The target is a transcriptional regulator of the MarR family, from Gammaproteobacteria.

Target sequence: MVAIRQITRGIDLYSKKMSKDFGLTSPQLMLMRTIQRDNHVTIRQLSEKTNMSQATATIILDRLEARGRVVRIRNQQDKRKVHALLTESGQQMLAQEPSILQPGFLEQFQALEIWEQNLILSSLQRLSSMMNTQD

Starting nanobody, numbered sequentially along the chain: QVQLQESGGGLVQAGGSLRLSCAASGSTSSIYVFGWYRQAPGKEREQVAGISSSGSTYYADSVKGRFTISRDNDTVYLQMNSLKPEDTAVYYCAALAAYKDDYRRAYRYWGQGTQVTVSS

Modelled complex:
Amino acid sequence: MVAIRQITRGIDLYSKKMSKDFGLTSPQLMLMRTIQRDNHVTIRQLSEKTNMSQATATIILDRLEARGRVVRIRNQQDKRKVHALLTESGQQMLAQEPSILQPGFLEQFQALEIWEQNLILSSLQRLSSMMNTQD
Amino acid sequence: QVQLQESGGGLVQAGGSLRLSCAASGSTSSIYVFGWYRQAPGKEREQVAGISSSGSTYYADSVKGRFTISRDNDTVYLQMNSLKPEDTAVYYCAALAAYKDDYRRAYRYWGQGTQVTVSS
Repeated sequence: MVAIRQITRGIDLYSKKMSKDFGLTSPQLMLMRTIQRDNHVTIRQLSEKTNMSQATATIILDRLEARGRVVRIRNQQDKRKVHALLTESGQQMLAQEPSILQPGFLEQFQALEIWEQNLILSSLQRLSSMMNTQD
Repeated sequence: QVQLQESGGGLVQAGGSLRLSCAASGSTSSIYVFGWYRQAPGKEREQVAGISSSGSTYYADSVKGRFTISRDNDTVYLQMNSLKPEDTAVYYCAALAAYKDDYRRAYRYWGQGTQVTVSS
């Protein structure tokens, strides 16, 4: 369990650095990247893709909106559906390439042989599955 | 389609207060977000405050605790207290509008700006 603690600490330390350097929390970055990647994303889809509750996603979107990074609009055909859009300033912020993980991590991971990449990914996916108690 | 007009700028001594107002006109029912930005000479424009469609607020660290954004229908205010010479800048009102038949786009509109000068 030392390895899990070391991973968690590394993510926490980098998240603090990212907050100082970019003024973003990790959940804010995750939501913005998901909006950037997917067209017509609803709050429900966004919560599912980022593994957070709809209530949490709404709170974070609200903060991003106040900062002018996103805007939320209601779907004309189904007024219960609210879609999120990045503003130009939100797009520009993401163009600075902030990351949930340290910048060199991806390069190091991609340099591994495929079998080792798969071993690491499989192990993380299993641990993530074991940690999720809600379905 | 949205016009923004700022007012309330001026000269004030350090430690003083000013209240900026921004009146929106035109397609104001489409405005979801207001913000206040400032630009000092030789610097990039920065957001100092924002207010979301639900009324939640954002403040830059440099102004937190001193500035308060508020909204009354199509008018947004910035109460600036305990002003410092570093707050000297042109202050701009901004609005983010989204139209219900164009849910893929958000539009940003700017006011003309109002000068705030804080003397030491």

All structures and binding effects here are computed, not measured, and may be mistaken.

## Round 1: S54E and Y58S

With S54E and Y58S, both in CDR2, the nanobody is expected to be a much weaker binder. In the starting design, S54 hydrogen bonds to target D62, and Y58 rests against A66 and R67 of the same helix. The variant has no reliable pose, so explanations are inferences: glutamate may repel the aspartate, and serine gives up the ring's packing surface.

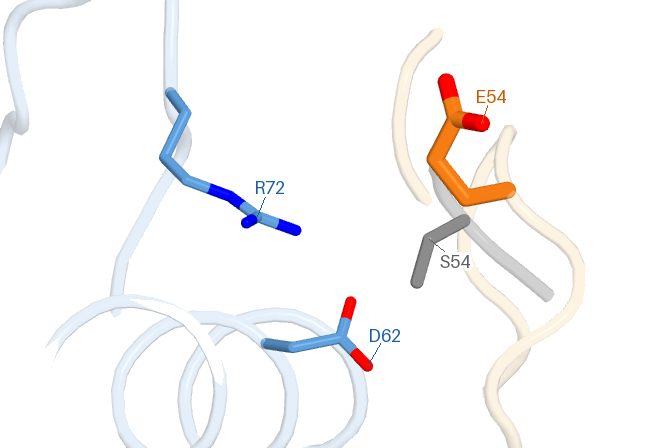
S54E near target D62 and R72, overlaid on the earlier pose, with the old side chain gray, the new one orange and target residues blue. The close-ups each come from a single predicted structure, whose polar contacts are dashed; the description keeps to bonds found in a majority of the models.

## Round 2: Y58L and L96F

Y58L in CDR2 and L96F in CDR3 are expected to give a much weaker binder. L96 normally lies against the target's loop residues G68 and T87, where a rigid ring may not fit. Leucine at 58 may also cover target A66 and R67 less well than tyrosine. No dependable pose emerges to test either idea.

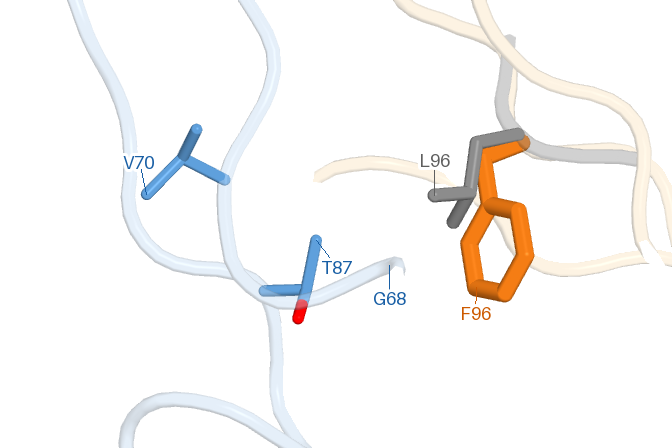
L96F overlaid on the earlier pose, beside target G68, V70 and T87.

## Round 3: G50V and S56R

The CDR2 pair G50V and S56R yields what is expected to be a much weaker binder. G50 only grazes target A66, while S56 hydrogen bonds to target D62. Arginine could in principle pair with that aspartate, but it may be too long for a spot that serine already reaches. Valine adds bulk too, and the pose becomes uncertain.

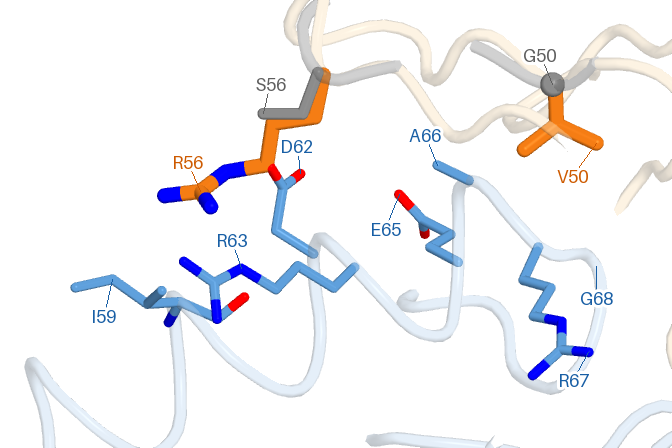
S56R and G50V overlaid on the earlier pose, near target D62, A66 and R67.

## Round 4: S53T and Y103I

Combining S53T in CDR2 with Y103I in CDR3, we expect a weaker binder. S53 hydrogen bonds to target E65 through both backbone and side chain, and Y103 leans on target H40 and I73. Threonine keeps the hydroxyl but may disturb its geometry, while isoleucine lacks the ring's reach. The variant's placement is unresolved.

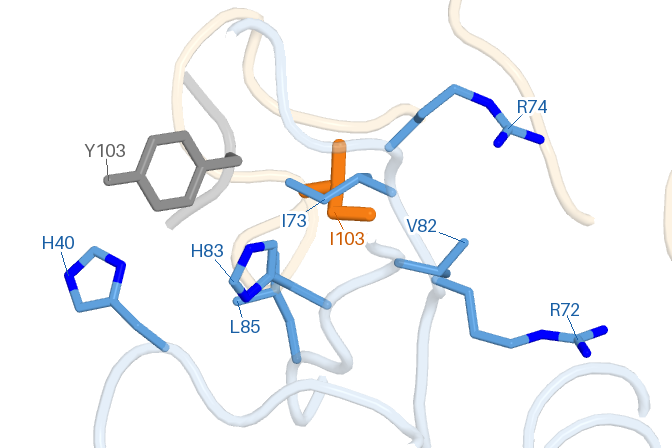
Y103I overlaid on the earlier pose, near target H40, I73 and L85.

## Round 5: G50W and T57I

A much weaker binder is expected from G50W and T57I. Both original CDR2 residues just brush target A66. Light contact need not mean spare room: tryptophan in place of glycine could crowd the target helix or the nanobody's own neighboring residues. The model finds no convincing arrangement.

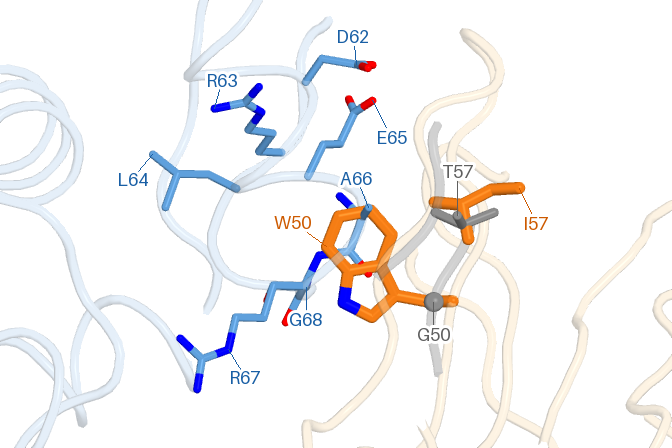
G50W and T57I overlaid on the earlier pose, near target E65, A66 and R67.

## Round 6: I51Y and A106W

Next come I51Y in CDR2 and A106W in CDR3, and the variant is expected to be a much weaker binder. I51 hardly meets target A66 and may mainly support its own loop. A106 sits against V71 on a target strand, a hydrophobic partner for which tryptophan may simply be too large. No trustworthy pose is available.

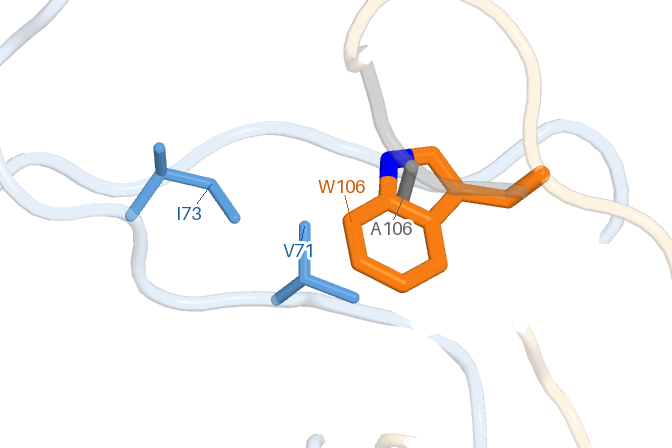
A106W with target V71 and I73.

## Round 7: S53Y and T57Y

Two CDR2 tyrosines, S53Y and T57Y, are expected to make a much weaker binder. Tyrosine's hydroxyl lies far from the backbone, so it probably cannot reproduce the short link from S53 to target E65. The second ring adds bulk where T57 only skims target A66. The docking is too uncertain to read new contacts.

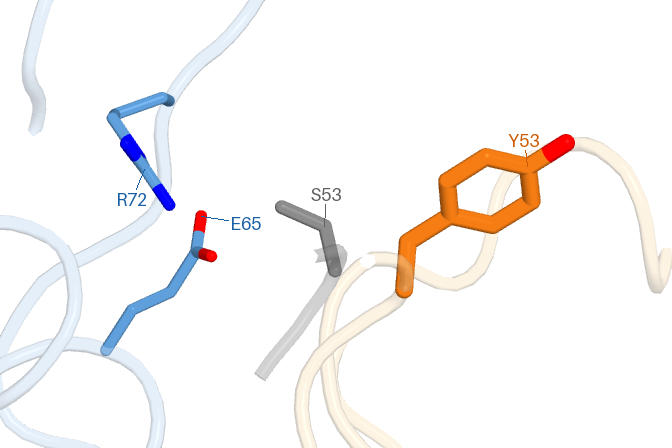
S53Y overlaid on the earlier pose, near target E65 and R72.

## Round 8: S52V and L96T

The design carrying S52V in CDR2 and L96T in CDR3 is expected to be a much weaker binder. S52 hydrogen bonds to target D62 while nestling against E65 and A66, and valine has no hydroxyl for that bond. Threonine offers target G68 and T87 less hydrocarbon than leucine does. Either loss could explain why no pose holds up.

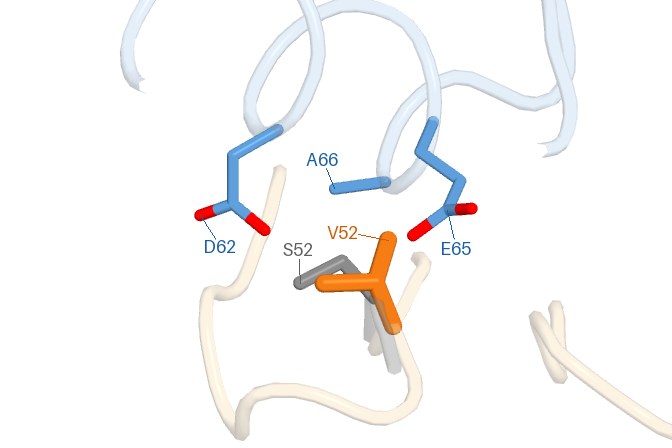
S52V overlaid on the earlier pose, beside target D62, E65 and A66.

## Round 9: G50F and Y103L

For G50F with Y103L, the expectation is a much weaker binder, again without a settled pose. This repeats two earlier patterns: a side chain is added at 50, near target A66, and an aliphatic residue replaces the ring lying on target H40 and I73. Crowding and lost packing are both plausible.

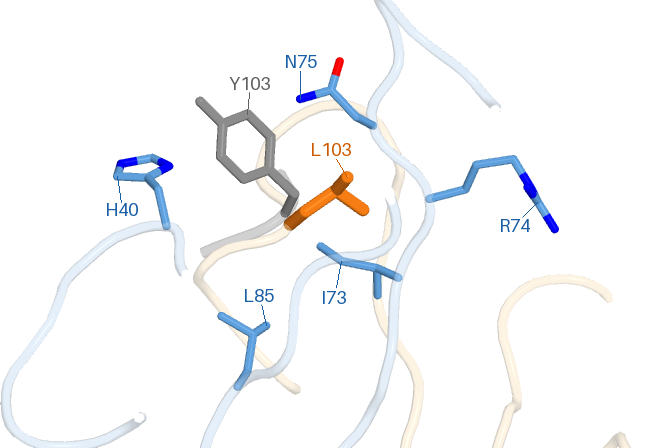
Y103L overlaid on the earlier pose, near target H40, I73 and L85.

## Round 10: S53H and T57I

S53H together with T57I is expected to produce a much weaker binder. Histidine can donate a hydrogen bond, but its ring may not fit where serine meets target E65. Isoleucine removes a hydroxyl near target A66. With no credible pose, and T57I present in round 5 as well, neither CDR2 swap can be singled out.

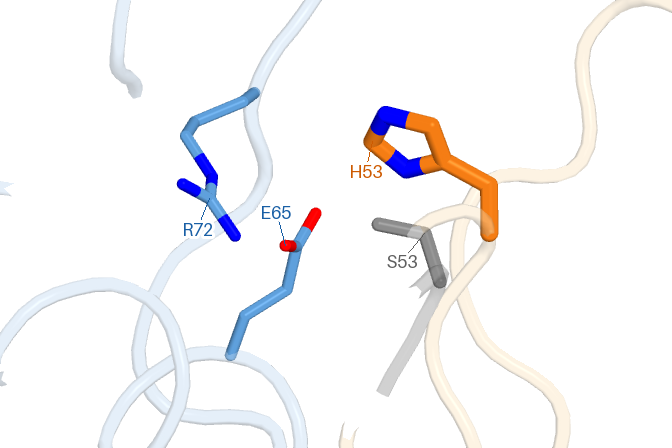
S53H with target E65 and R72.

## Round 11: S52R and L96F

Swapping in S52R and L96F, we expect a much weaker binder. Arginine's charge complements target D62 and E65, yet S52 sits so close to that helix that a long side chain probably has nowhere to go. Phenylalanine may again crowd target G68 and T87. The modelled placement is unreliable.

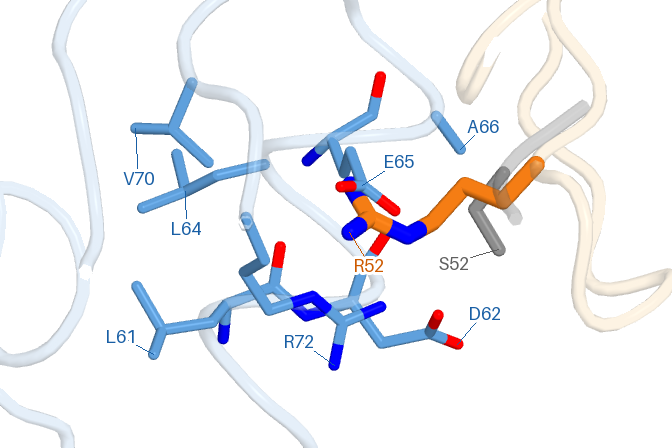
S52R overlaid on the earlier pose, near target D62, E65 and A66.

## Round 12: R104Y and R108T

With R104Y and R108T, both in CDR3, the nanobody is expected to be a much stronger binder. R104 makes only glancing contact with target H40, I73 and L85, whereas Y104 packs against target N39. T108 has no lasting contact, so the hydrogen bond from R108 to the target's G68 backbone is lost. Binder A106 also gains contact with target T87.

A ring may suit this partly hydrophobic region better than a flexible, charged side chain, although the two swaps cannot be separated. Both are carried forward as the running best.

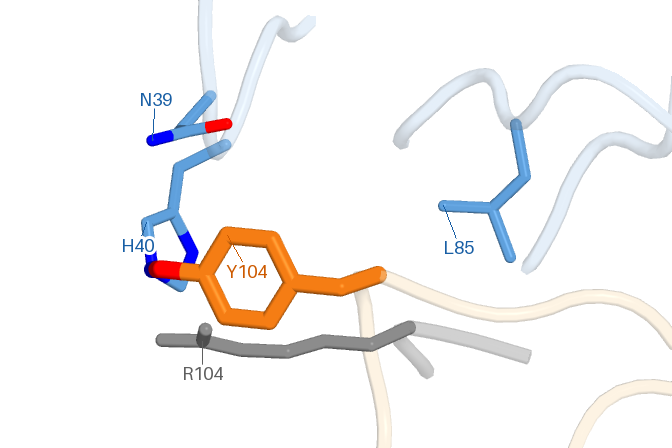
R104Y with target N39, H40 and L85.

## Round 13: L96I and A106V

Adding L96I and A106V in CDR3 is expected to give a stronger binder than the running best. V106 keeps alanine's contacts with target V71 and T87 and reaches L85 as well. I96 retains target G68 and T87 but drops the V71 contact that L96 has in the running best. Binder Y104 shifts from target N39 to L85.

Compact, branched side chains seem to fill this hydrophobic strand surface without crowding it. The credit belongs to the pair, and both swaps join the running best.

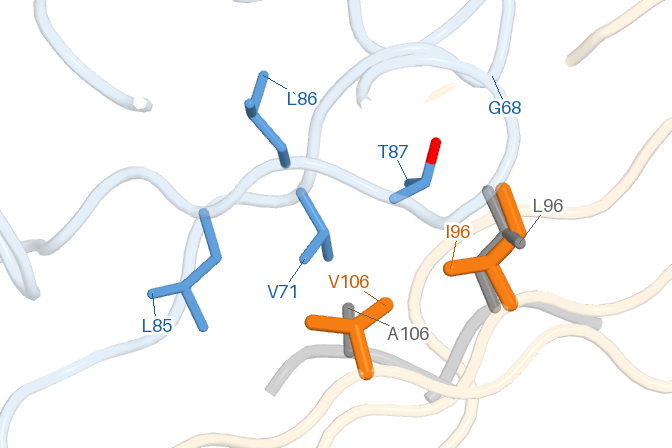
A106V and L96I with target G68, V71, L85 and T87.

## Round 14: S53Y and A98K

Against the new running best, S53Y in CDR2 with A98K in CDR3 is expected to be a weaker binder. Y53 loses both hydrogen bonds to target E65, and K98 finds no stable partner where alanine grazed target V71 and I73.

Binder S52 and S56 also lose their bonds to target D62, and S52 leaves A66. New contacts from binder Y103 to target Q76 and binder T108 to target E88 apparently do not compensate.

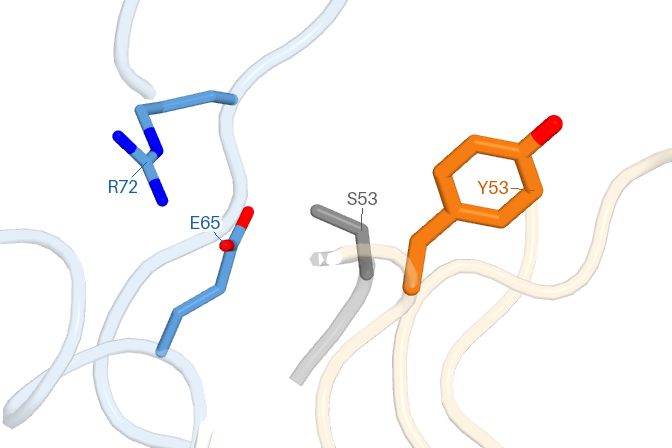
S53Y with target E65 and R72.

## Round 15: S54H and V106Y

A much weaker binder is expected when S54H accompanies V106Y. H54 hydrogen bonds to target R72 instead of D62, and neighboring S53 loses both bonds to target E65. Y106 keeps target T87 and bonds to the E88 backbone, but abandons V71 and L85.

Binder I96 picks up target V71, while binder Y104 loses L85. The larger residues seem to displace both loops, making the new hydrogen bonds a poor trade.

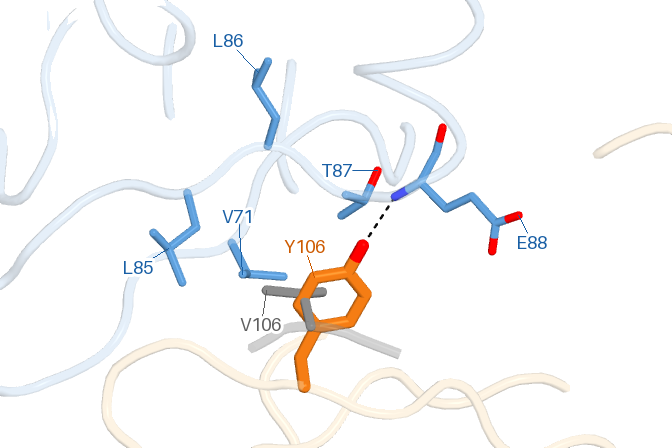
V106Y with target V71, L85, T87 and E88.

## Round 16: Y58R and V106A

Y58R and V106A leave us with what is expected to be a much weaker binder, with no clear pose. Arginine replaces the ring lying on target A66 and R67 and may repel R67. Alanine shortens the side chain spanning target V71, L85 and T87. Earlier designs dock with A106, which casts suspicion on Y58R without isolating it.

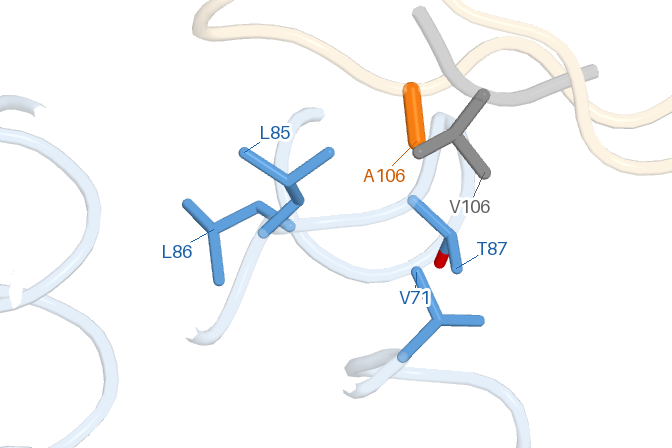
V106A with target V71, L85 and T87.

## Round 17: V33I and S53Y

Pairing V33I in CDR1 with S53Y is expected to make a weaker binder. I33 keeps valine's contact with target E65 and adds V71, but Y53 again loses the bonds to E65. Binder S52 and S54 let go of target D62, and S52 also leaves A66. The resemblance to round 14 suggests that tyrosine at 53 unsettles the whole serine cluster.

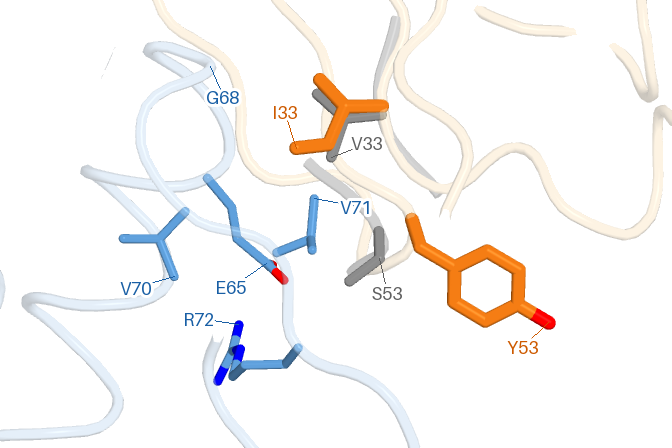
V33I and S53Y with target E65, V71 and R72.

## Round 18: G50L and S56T

With G50L and S56T in CDR2, we expect a much weaker binder, and the pose is undetermined. Threonine could preserve the S56 hydrogen bond to target D62, although its methyl group may interfere. Leucine again adds bulk near target A66, and every variant with a side chain at 50 has ranked far below its parent.

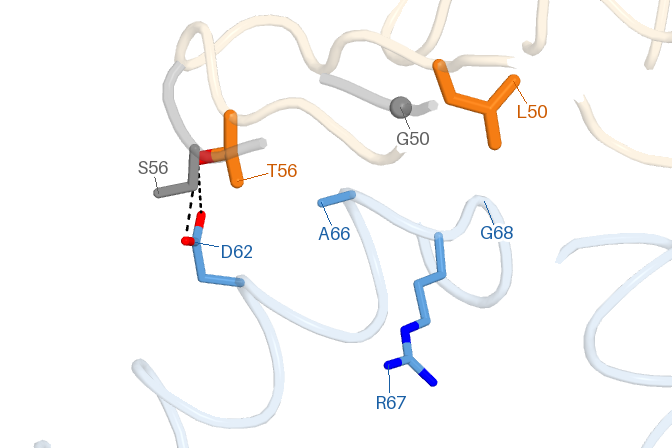
S56T and G50L with target D62, A66 and R67.

## What this target wants

The best design overall comes from round 13 and carries L96I, R104Y, A106V and R108T. It is expected to be a much stronger binder than the start, with moderate confidence in the modelled interface.

Final sequence: QVQLQESGGGLVQAGGSLRLSCAASGSTSSIYVFGWYRQAPGKEREQVAGISSSGSTYYADSVKGRFTISRDNDTVYLQMNSLKPEDTAVYYCAAIAAYKDDYYRVYTYWGQGTQVTVSS

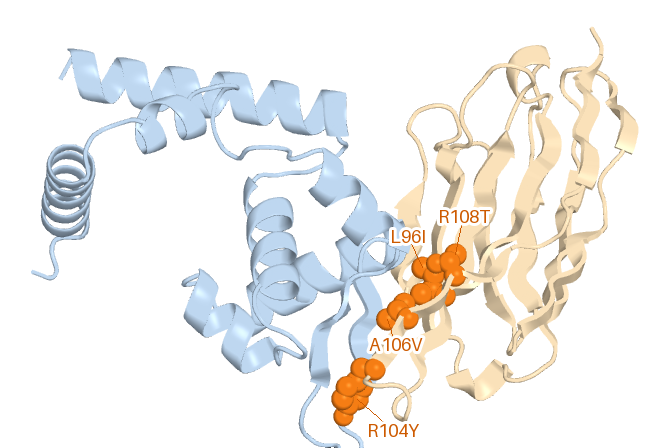
The final complex, with the target pale blue, the binder pale orange and side chains that differ from the start as orange spheres.

On the target helix, the predictions favor small hydrogen bond donors: binder S52, S54 and S56 for target D62, and binder S53 for target E65, which binder V33 also touches. Target A66 and R67 take the ring of binder Y58, along with framework Q47, which bonds to the A66 backbone.

On the strands and nearby loops, they favor well-sized hydrophobic groups. Binder I96 covers target G68 and T87, binder V106 spans V71, L85 and T87, and binder Y32 lies on V71 and I73. In the final model, binder Y104 packs against target H40, I73 and L85 and bonds to the Q76 backbone. Binder K100 touches target Q76, and Y103 bonds to target H40 through its own backbone. The hydrogen bond from binder R108 appears dispensable.

The predictions argue against adding a side chain at binder position 50, enlarging the CDR2 serines, replacing Y58 or Y103, or putting aromatic rings at 96 or 106. Because every swap comes paired with another, these preferences are inferred from recurring patterns.